User: The target is the sulfur carrier protein ThiS from Verrucomicrobiota: MSIQLNGKPHPLTAPITLSALLESLGLGGKPVVAELNGQPVLPRNFPSSQIQPGDSLEIITLAAGG

The starting nanobody, numbered sequentially like the target, is: EVQLQASGGGLVQAGGSLRLSCAASRSTFPILYWGWYRQAPGKQRELVASIIGDDNKEYPDSVKGRFAISRDNAENTVYLQMNSLKPEDTAVYYCNTVTGGLRMFWGQGTQVTVSS

Backbone model:
């Protein structure tokens, strides 16, 4: 089971929050713009937004060069 | 395609202030993000302010408390208020935006020079 993360398969077998997913990617606390299944998700909603198998997630990180 | 027009740069004495503006052309997609970046000679480009949505603002420690980002949604414009300027703030400043569909667009740079 997986999600599409920026167009590539990413393993996911059980739902997690977007905030937890971002932490696992090393992106906790960083400026991130996200769309889940084509819908923008604002940072205040990351802890309450569930990501589940079959979802499509697009993210951009915004700290250029560090 | 979104075109960004940045303005407000110039020469200012240390301790002074400048306000940068960056106006976007009309877009059919909402603007989700505005960012201000700077690049000094011999250094990597760095983020100096960002706003995601209407209220998620971030600043690096080097400018926190001195710089403030704000946006005017009716004018499709982002601002950077720079106070207590220091010579080390001298750089070319760039704006960017991210729209719905996560498309990113960059403005041309505007030079800020802070004399001691």
């Amino acid at each position: 089971m997986s999600i599409q993360l920026n167009g590539k398969p990413h393993p996911l077998t059980a739902p997690i929050t977007l905030s937890a997913l971002l932490e696992s990617l090393g992106l906790g606390g960083k400026p991130v713009v996200a769309e889940l299944n084509g819908q923008p998700v604002l940072p205040r909603n990351f802890p309450s937004s569930q990501i589940q198998p079959g979802d499509s997630l697009e993210i951009i990180t915004l700290a250029a060069g560090g | 395609e979104v075109q960004l027009q940045a303005s407000g740069g110039g020469l200012v004495q240390a301790g002074g202030s400048l306000r940068l503006s960056c106006a976007a052309s009309r877009s059919t997609f909402p603007i989700l993000y505005w960012g201000w970046y700077r690049q000094a000679p011999g250094k990597q480009r760095e983020l100096v302010a960002s706003i995601i949505g209407d209220d998620n603002k971030e600043y690096p420690d080097s400018v926190k408390g001195r710089f403030a980002i704000s946006r005017d949604n009716a004018e499709n414009t982002v601002y950077l208020q720079m106070n207590s300027l220091k010579p080390e703030d001298t750089a070319v400043y760039y704006c960017n935006t991210v729209t719905g569909g996560l498309r990113m667009f960059w403005g041309q740079g505007t030079q800020v020079t802070v004399s001691s």

Model: All structures and binding effects discussed here are inferred by computation rather than observed.

User: What does p.Ser50Leu/p.Gly53Ile do to the nanobody's CDR2?

Model: Predicted binding is reduced, so the starting design remains the current lead. Its Ser50 only grazes target Pro31, and Gly53 grazes target Leu42. With the bulkier pair, no reliable binding arrangement emerges. Crowding is plausible, but either swap could be responsible.

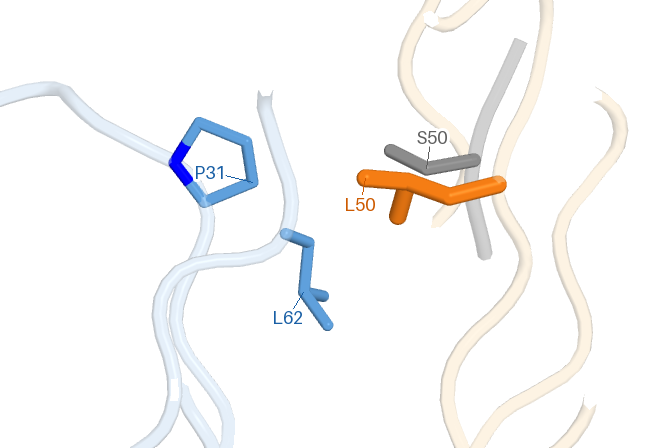
The p.Ser50Leu swap near Pro31 and Leu62, with the old side chain gray, the new one orange and target residues blue. The close-ups each come from a single predicted structure, whose polar contacts are dashed; a bond that most other predictions lack is treated as absent in the text.

User: What about p.Leu102Asn in CDR3?

Model: This is expected to be a much weaker binder. Leu102 lies against the target's strand residues Val33, Glu35, Glu58, Ile59 and Ile60, whereas the asparagine version cannot be placed with confidence. A polar amide probably suits this partly hydrophobic patch poorly, giving up water without replacing leucine's packing.

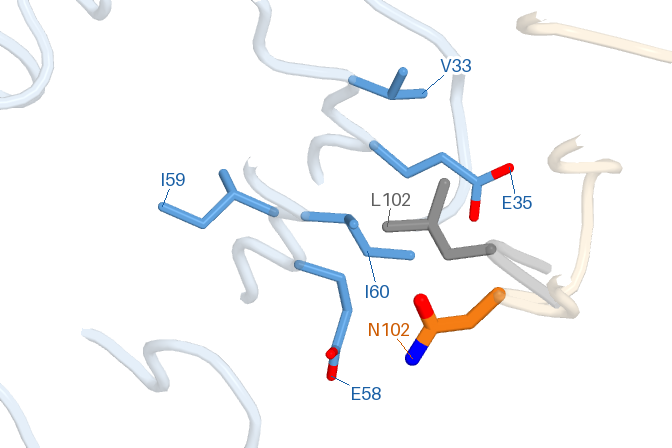
The p.Leu102Asn swap, overlaid on the earlier design's pose, with target Val33, Glu35, Glu58, Ile59 and Ile60.

User: And p.Gly101Arg/p.Met104Ile, in the same loop?

Model: The design is predicted to bind more tightly and becomes the current lead. Arg101 keeps glycine's backbone hydrogen bond to target Glu35. Met104 only brushes target Ile60 and Leu62, while Ile104 settles against Ile60, although the binder's Leu102 loses that contact. Hydrophobic packing or positive charge near Glu35 might help, but the swaps cannot be credited separately.

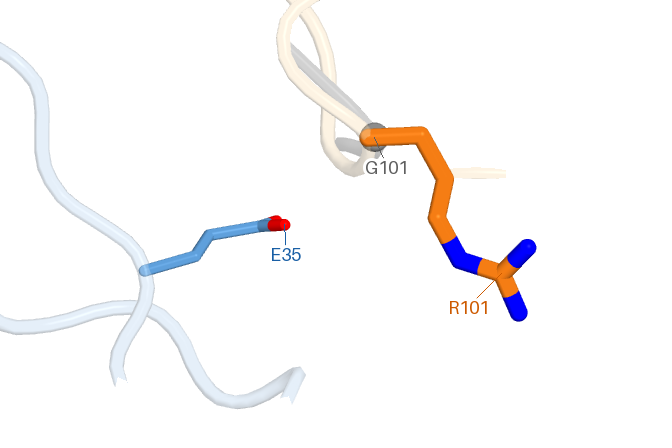
The p.Gly101Arg swap beside target Glu35.

User: How does p.Ile52Val/p.Gly100Asn compare?

Model: It is expected to hurt badly. In the current lead, Ile52 in CDR2 rests on target Pro31 and Pro43, and Gly100 in CDR3 skims target Glu35. The variant has no dependable modelled fit. Valine may be too short for the prolines, though Asn100 could also contribute.

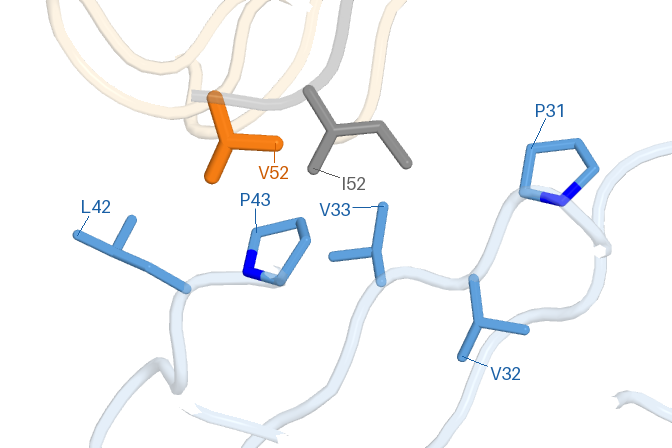
The p.Ile52Val swap among target Pro31, Val32, Val33, Leu42 and Pro43.

User: What happens with p.Leu32Arg/p.Ile52Phe?

Model: Predicted binding is sharply reduced, and the binder's placement again becomes uncertain. Leu32 in CDR1 normally covers target Val33 and Pro40, a nonpolar surface ill suited to a charge. Phenylalanine may also be too bulky for Ile52's place by the prolines. Either could explain the loss.

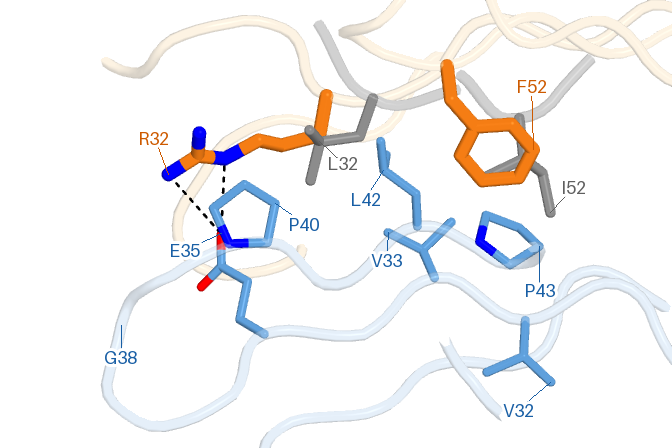
The p.Leu32Arg/p.Ile52Phe swaps with target residues including Val32, Val33, Pro40 and Pro43.

User: What about p.Glu58Tyr in the binder's CDR2?

Model: This is expected to be a stronger binder, and it becomes the current lead. The glutamate has no lasting target contact, but tyrosine lies against target Pro31, and aromatic rings often pair well with proline. Elsewhere, the binder's Leu102 regains target Ile60 while its Val98 loses it. The new ring contact is a likely reason for the gain.

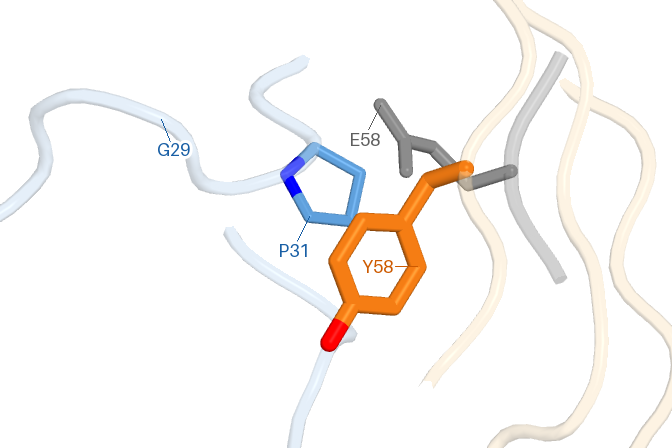
The p.Glu58Tyr swap near target Gly29 and Pro31.

User: How does p.Val98Phe fare in CDR3?

Model: The design is predicted to bind far more weakly. Val98 lightly touches target Val33, Ile60 and Leu62. Phenylalanine presses against Ile60 and Leu62, and the binder's Ile52 also reaches Leu62. However, binder Leu32 loses target Val33, and binder Asp55 loses a salt bridge with target Arg44. The ring seems to gain local contact by shifting the wider interface.

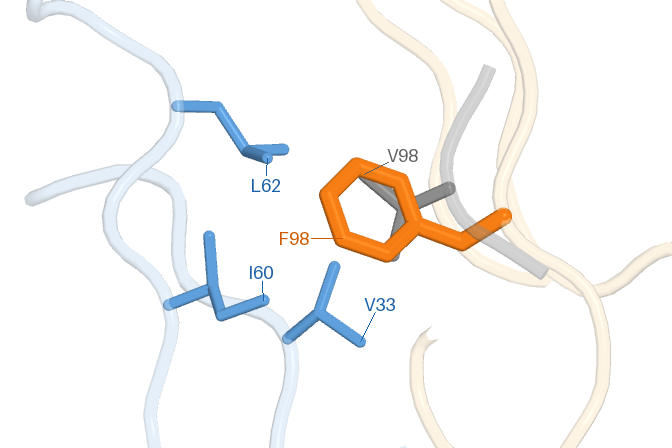
The p.Val98Phe swap with target Val33, Ile60 and Leu62.

User: What do the arginines of p.Pro30Arg/p.Gly100Arg do?

Model: Together they are expected to hurt. Position 30 in CDR1 has no regular target contact either way, and Arg100 only grazes target Glu35 and Pro40. Binder Val98 recovers target Ile60, but the salt bridge from binder Asp55 to target Arg44 disappears. Removing proline might loosen CDR1, though that is conjecture.

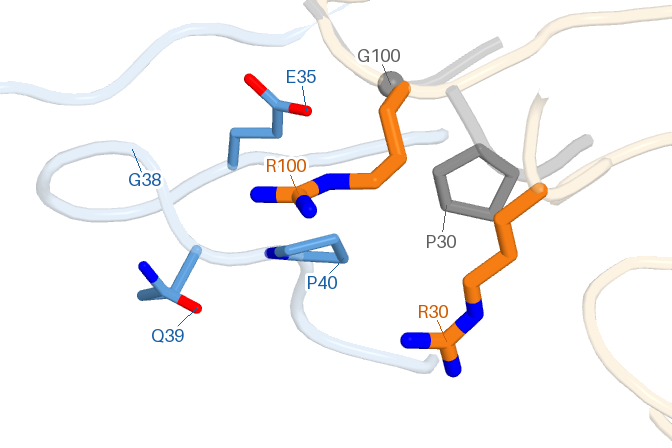
The p.Pro30Arg/p.Gly100Arg swaps, shown with target Glu35, Gly38, Gln39 and Pro40.

User: And p.Thr28Ser/p.Gly100Arg?

Model: Predicted binding is essentially unchanged, so the current lead stays. Position 28 in CDR1 makes no sustained target contact. Here Arg100 forms a salt bridge with target Glu35, hydrogen bonds to the Gly38 backbone and leans on Pro40, while binder Val98 recovers target Ile60. These contacts look favorable and do not explain the absence of a gain.

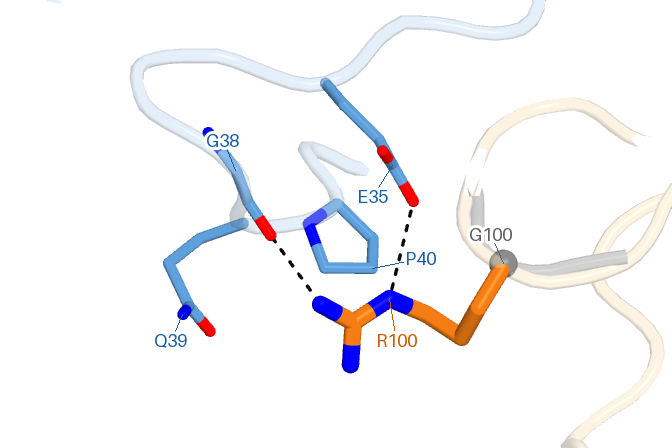
The p.Gly100Arg swap with target Glu35, Gly38, Gln39 and Pro40.

User: What comes of p.Leu102Ala/p.Ile104Ser?

Model: A much weaker binder is expected. Of leucine's target partners, Ala102 retains only Ile60, losing Val33, Glu35, Glu58 and Ile59. Ser104 gives up isoleucine's hold on Ile60. Binder Ile52 picks up target Leu62, but that apparently cannot make up for stripping hydrophobic bulk from CDR3.

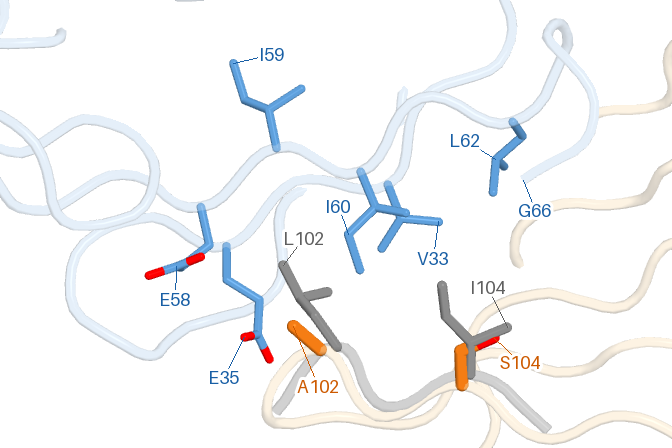
The p.Leu102Ala/p.Ile104Ser swaps with target residues including Val33, Glu35, Glu58, Ile59, Ile60 and Leu62.

User: How about p.Ser50Asp/p.Tyr58Asn in CDR2?

Model: Predicted binding drops steeply. Asn58 still meets target Pro31, but lacks tyrosine's broad ring. Asp50 brushes Pro31, as serine does, and also target Leu62, putting a charge beside nonpolar groups. Both are plausible costs, and this design cannot separate them.

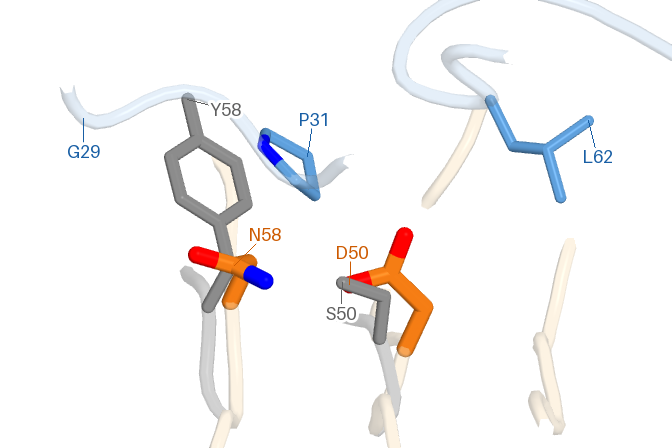
The p.Ser50Asp/p.Tyr58Asn swaps near target Gly29, Pro31 and Leu62.

User: What is the effect of p.Arg101His/p.Leu102Met?

Model: Predicted binding stays about the same, and the current lead is kept. His101 preserves the backbone hydrogen bond to target Glu35, Met102 covers the same strand residues as leucine, and binder Val98 gains target Val33. This suggests that arginine is not essential at 101 and that another sizeable hydrophobic residue can serve at 102.

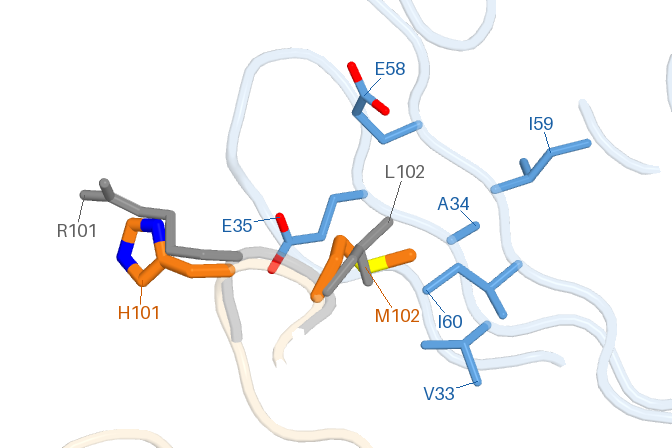
The p.Arg101His/p.Leu102Met swaps with target Val33, Ala34, Glu35, Glu58, Ile59 and Ile60.

User: And p.Gly100Asn/p.Arg101Ile?

Model: This design is predicted to bind more weakly. Asn100 merely skims target Glu35 and Pro40, while Ile101 loses the backbone hydrogen bond to Glu35. The neighboring Leu102 also slips off target Val33 and Ile59. Branched isoleucine, or the loss of flexible glycine, may reshape the loop, so even a backbone bond can depend on side chains.

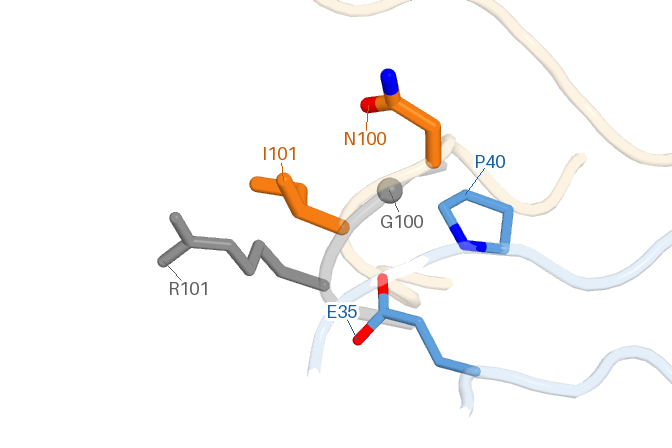
The p.Gly100Asn/p.Arg101Ile swaps beside target Glu35 and Pro40.

User: What does p.Leu32His/p.Leu102Met do?

Model: The pair is expected to hurt. Met102 again keeps leucine's contacts, but His32 holds only target Pro40 and loses Val33. Binder Asp55 also loses its salt bridge with target Arg44. Since methionine appears tolerated alongside His101, the more polar residue at 32 is the likelier cause, though it is not tested alone.

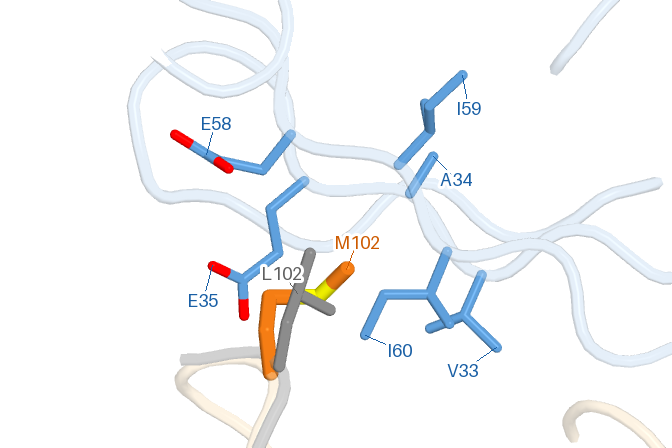
The p.Leu102Met swap with target Val33, Ala34, Glu35, Glu58, Ile59 and Ile60.

User: How does p.Phe29Ser/p.Gly100Arg turn out?

Model: Predicted binding is improved, making this the current lead. Where glycine only skims target Glu35, Arg100 forms a salt bridge with it, hydrogen bonds to the Gly38 backbone and rests on Pro40. Binder Val98 regains target Ile60. Position 29 in CDR1 has no persistent target contact before or after. The same arginine contacts bring no predicted gain alongside Ser28, so the benefit belongs to the pair, perhaps through an indirect effect on CDR1.

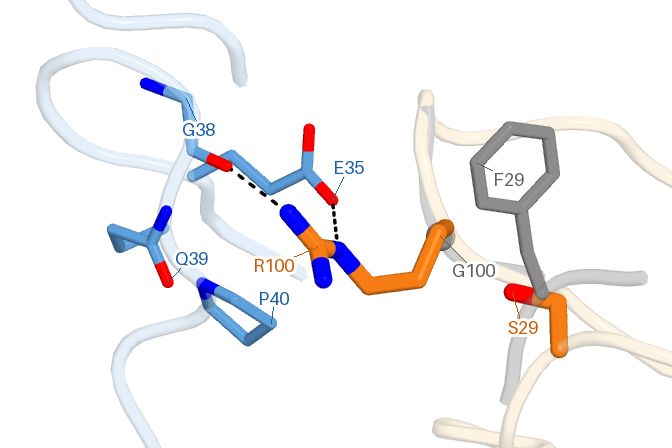
The p.Phe29Ser/p.Gly100Arg swaps, shown with target Glu35, Gly38, Gln39 and Pro40.

User: What about p.Ser50Tyr?

Model: It is expected to be a weaker binder. Tyrosine turns serine's slight touch on target Pro31 into real packing, and binder Val98 gains target Val33. However, framework Tyr37 loses its hydrogen bond to the target's Leu62 backbone, framework Leu47 moves from target Ala63 to Ala64, and binder Ile52 loses target Val32. The added bulk seems to displace more useful contacts.

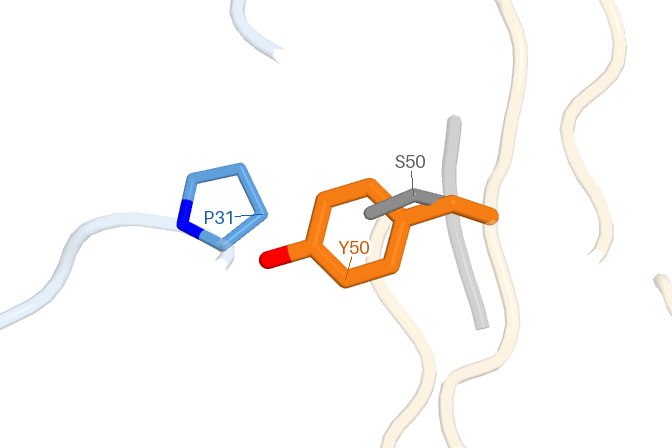
The p.Ser50Tyr swap beside target Pro31.

User: And p.Tyr33Trp/p.Asn56Ile?

Model: Predicted binding is greatly reduced. In CDR1, Trp33 keeps tyrosine's contacts with target Val33 and Leu62 and adds Pro31. In CDR2, Ile56 rests on target Pro43 just as asparagine does. The contacts do not explain the drop, and neither swap can be singled out.

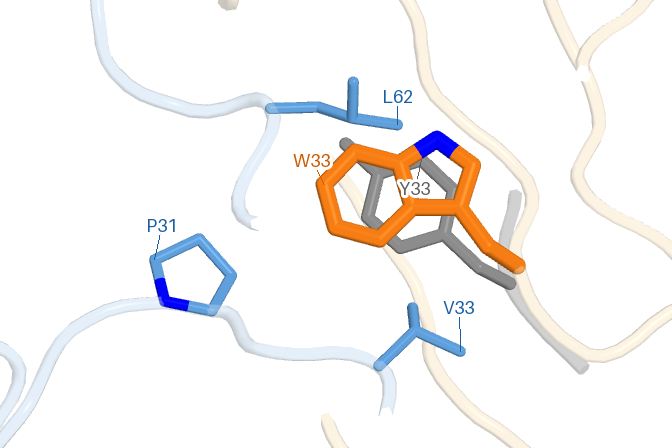
The p.Tyr33Trp swap with target Pro31, Val33 and Leu62.

User: Which design is best overall?

Model: The one carrying p.Phe29Ser/p.Glu58Tyr/p.Gly100Arg/p.Gly101Arg/p.Met104Ile is predicted to bind far more tightly than the starting nanobody, with a confidently modelled interface.

Its sequence is: EVQLQASGGGLVQAGGSLRLSCAASRSTSPILYWGWYRQAPGKQRELVASIIGDDNKYYPDSVKGRFAISRDNAENTVYLQMNSLKPEDTAVYYCNTVTRRLRIFWGQGTQVTVSS

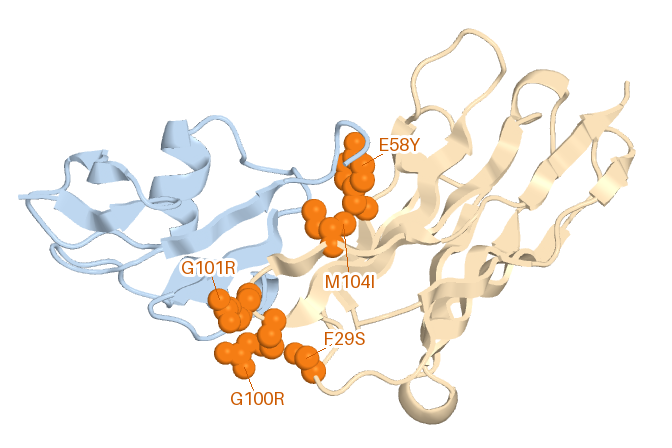
The final complex, with the target pale blue, the binder pale orange and side chains that differ from the start as orange spheres.

User: So what does this target want from a binder?

Model: The predictions favor hydrophobic cover for the target's strands. That means leucine, or perhaps methionine, at binder position 102 over Val33, Ile59 and Ile60, with binder Val98 and Ile104 against Ile60. Binder Leu32 covers target Val33 and Pro40, and binder Tyr33 meets Val33 and Leu62. Around target Pro31 and Pro43, they favor Ile52, Asn56 and an aromatic Tyr58.

The favored polar links run from the binder's 101 backbone to target Glu35, and from binder Tyr37 to the Leu62 backbone. Binder Arg100 can engage Glu35 and Gly38, although its predicted benefit depends on the accompanying swap.

The predictions argue against small or polar residues at binder position 102, and against large rings at 50 and 98, where local packing comes at the expense of other contacts. With less certainty, because the swaps come in pairs, they also disfavor polar residues at 32 and 104, resizing Ile52, and combining Trp33 with Ile56.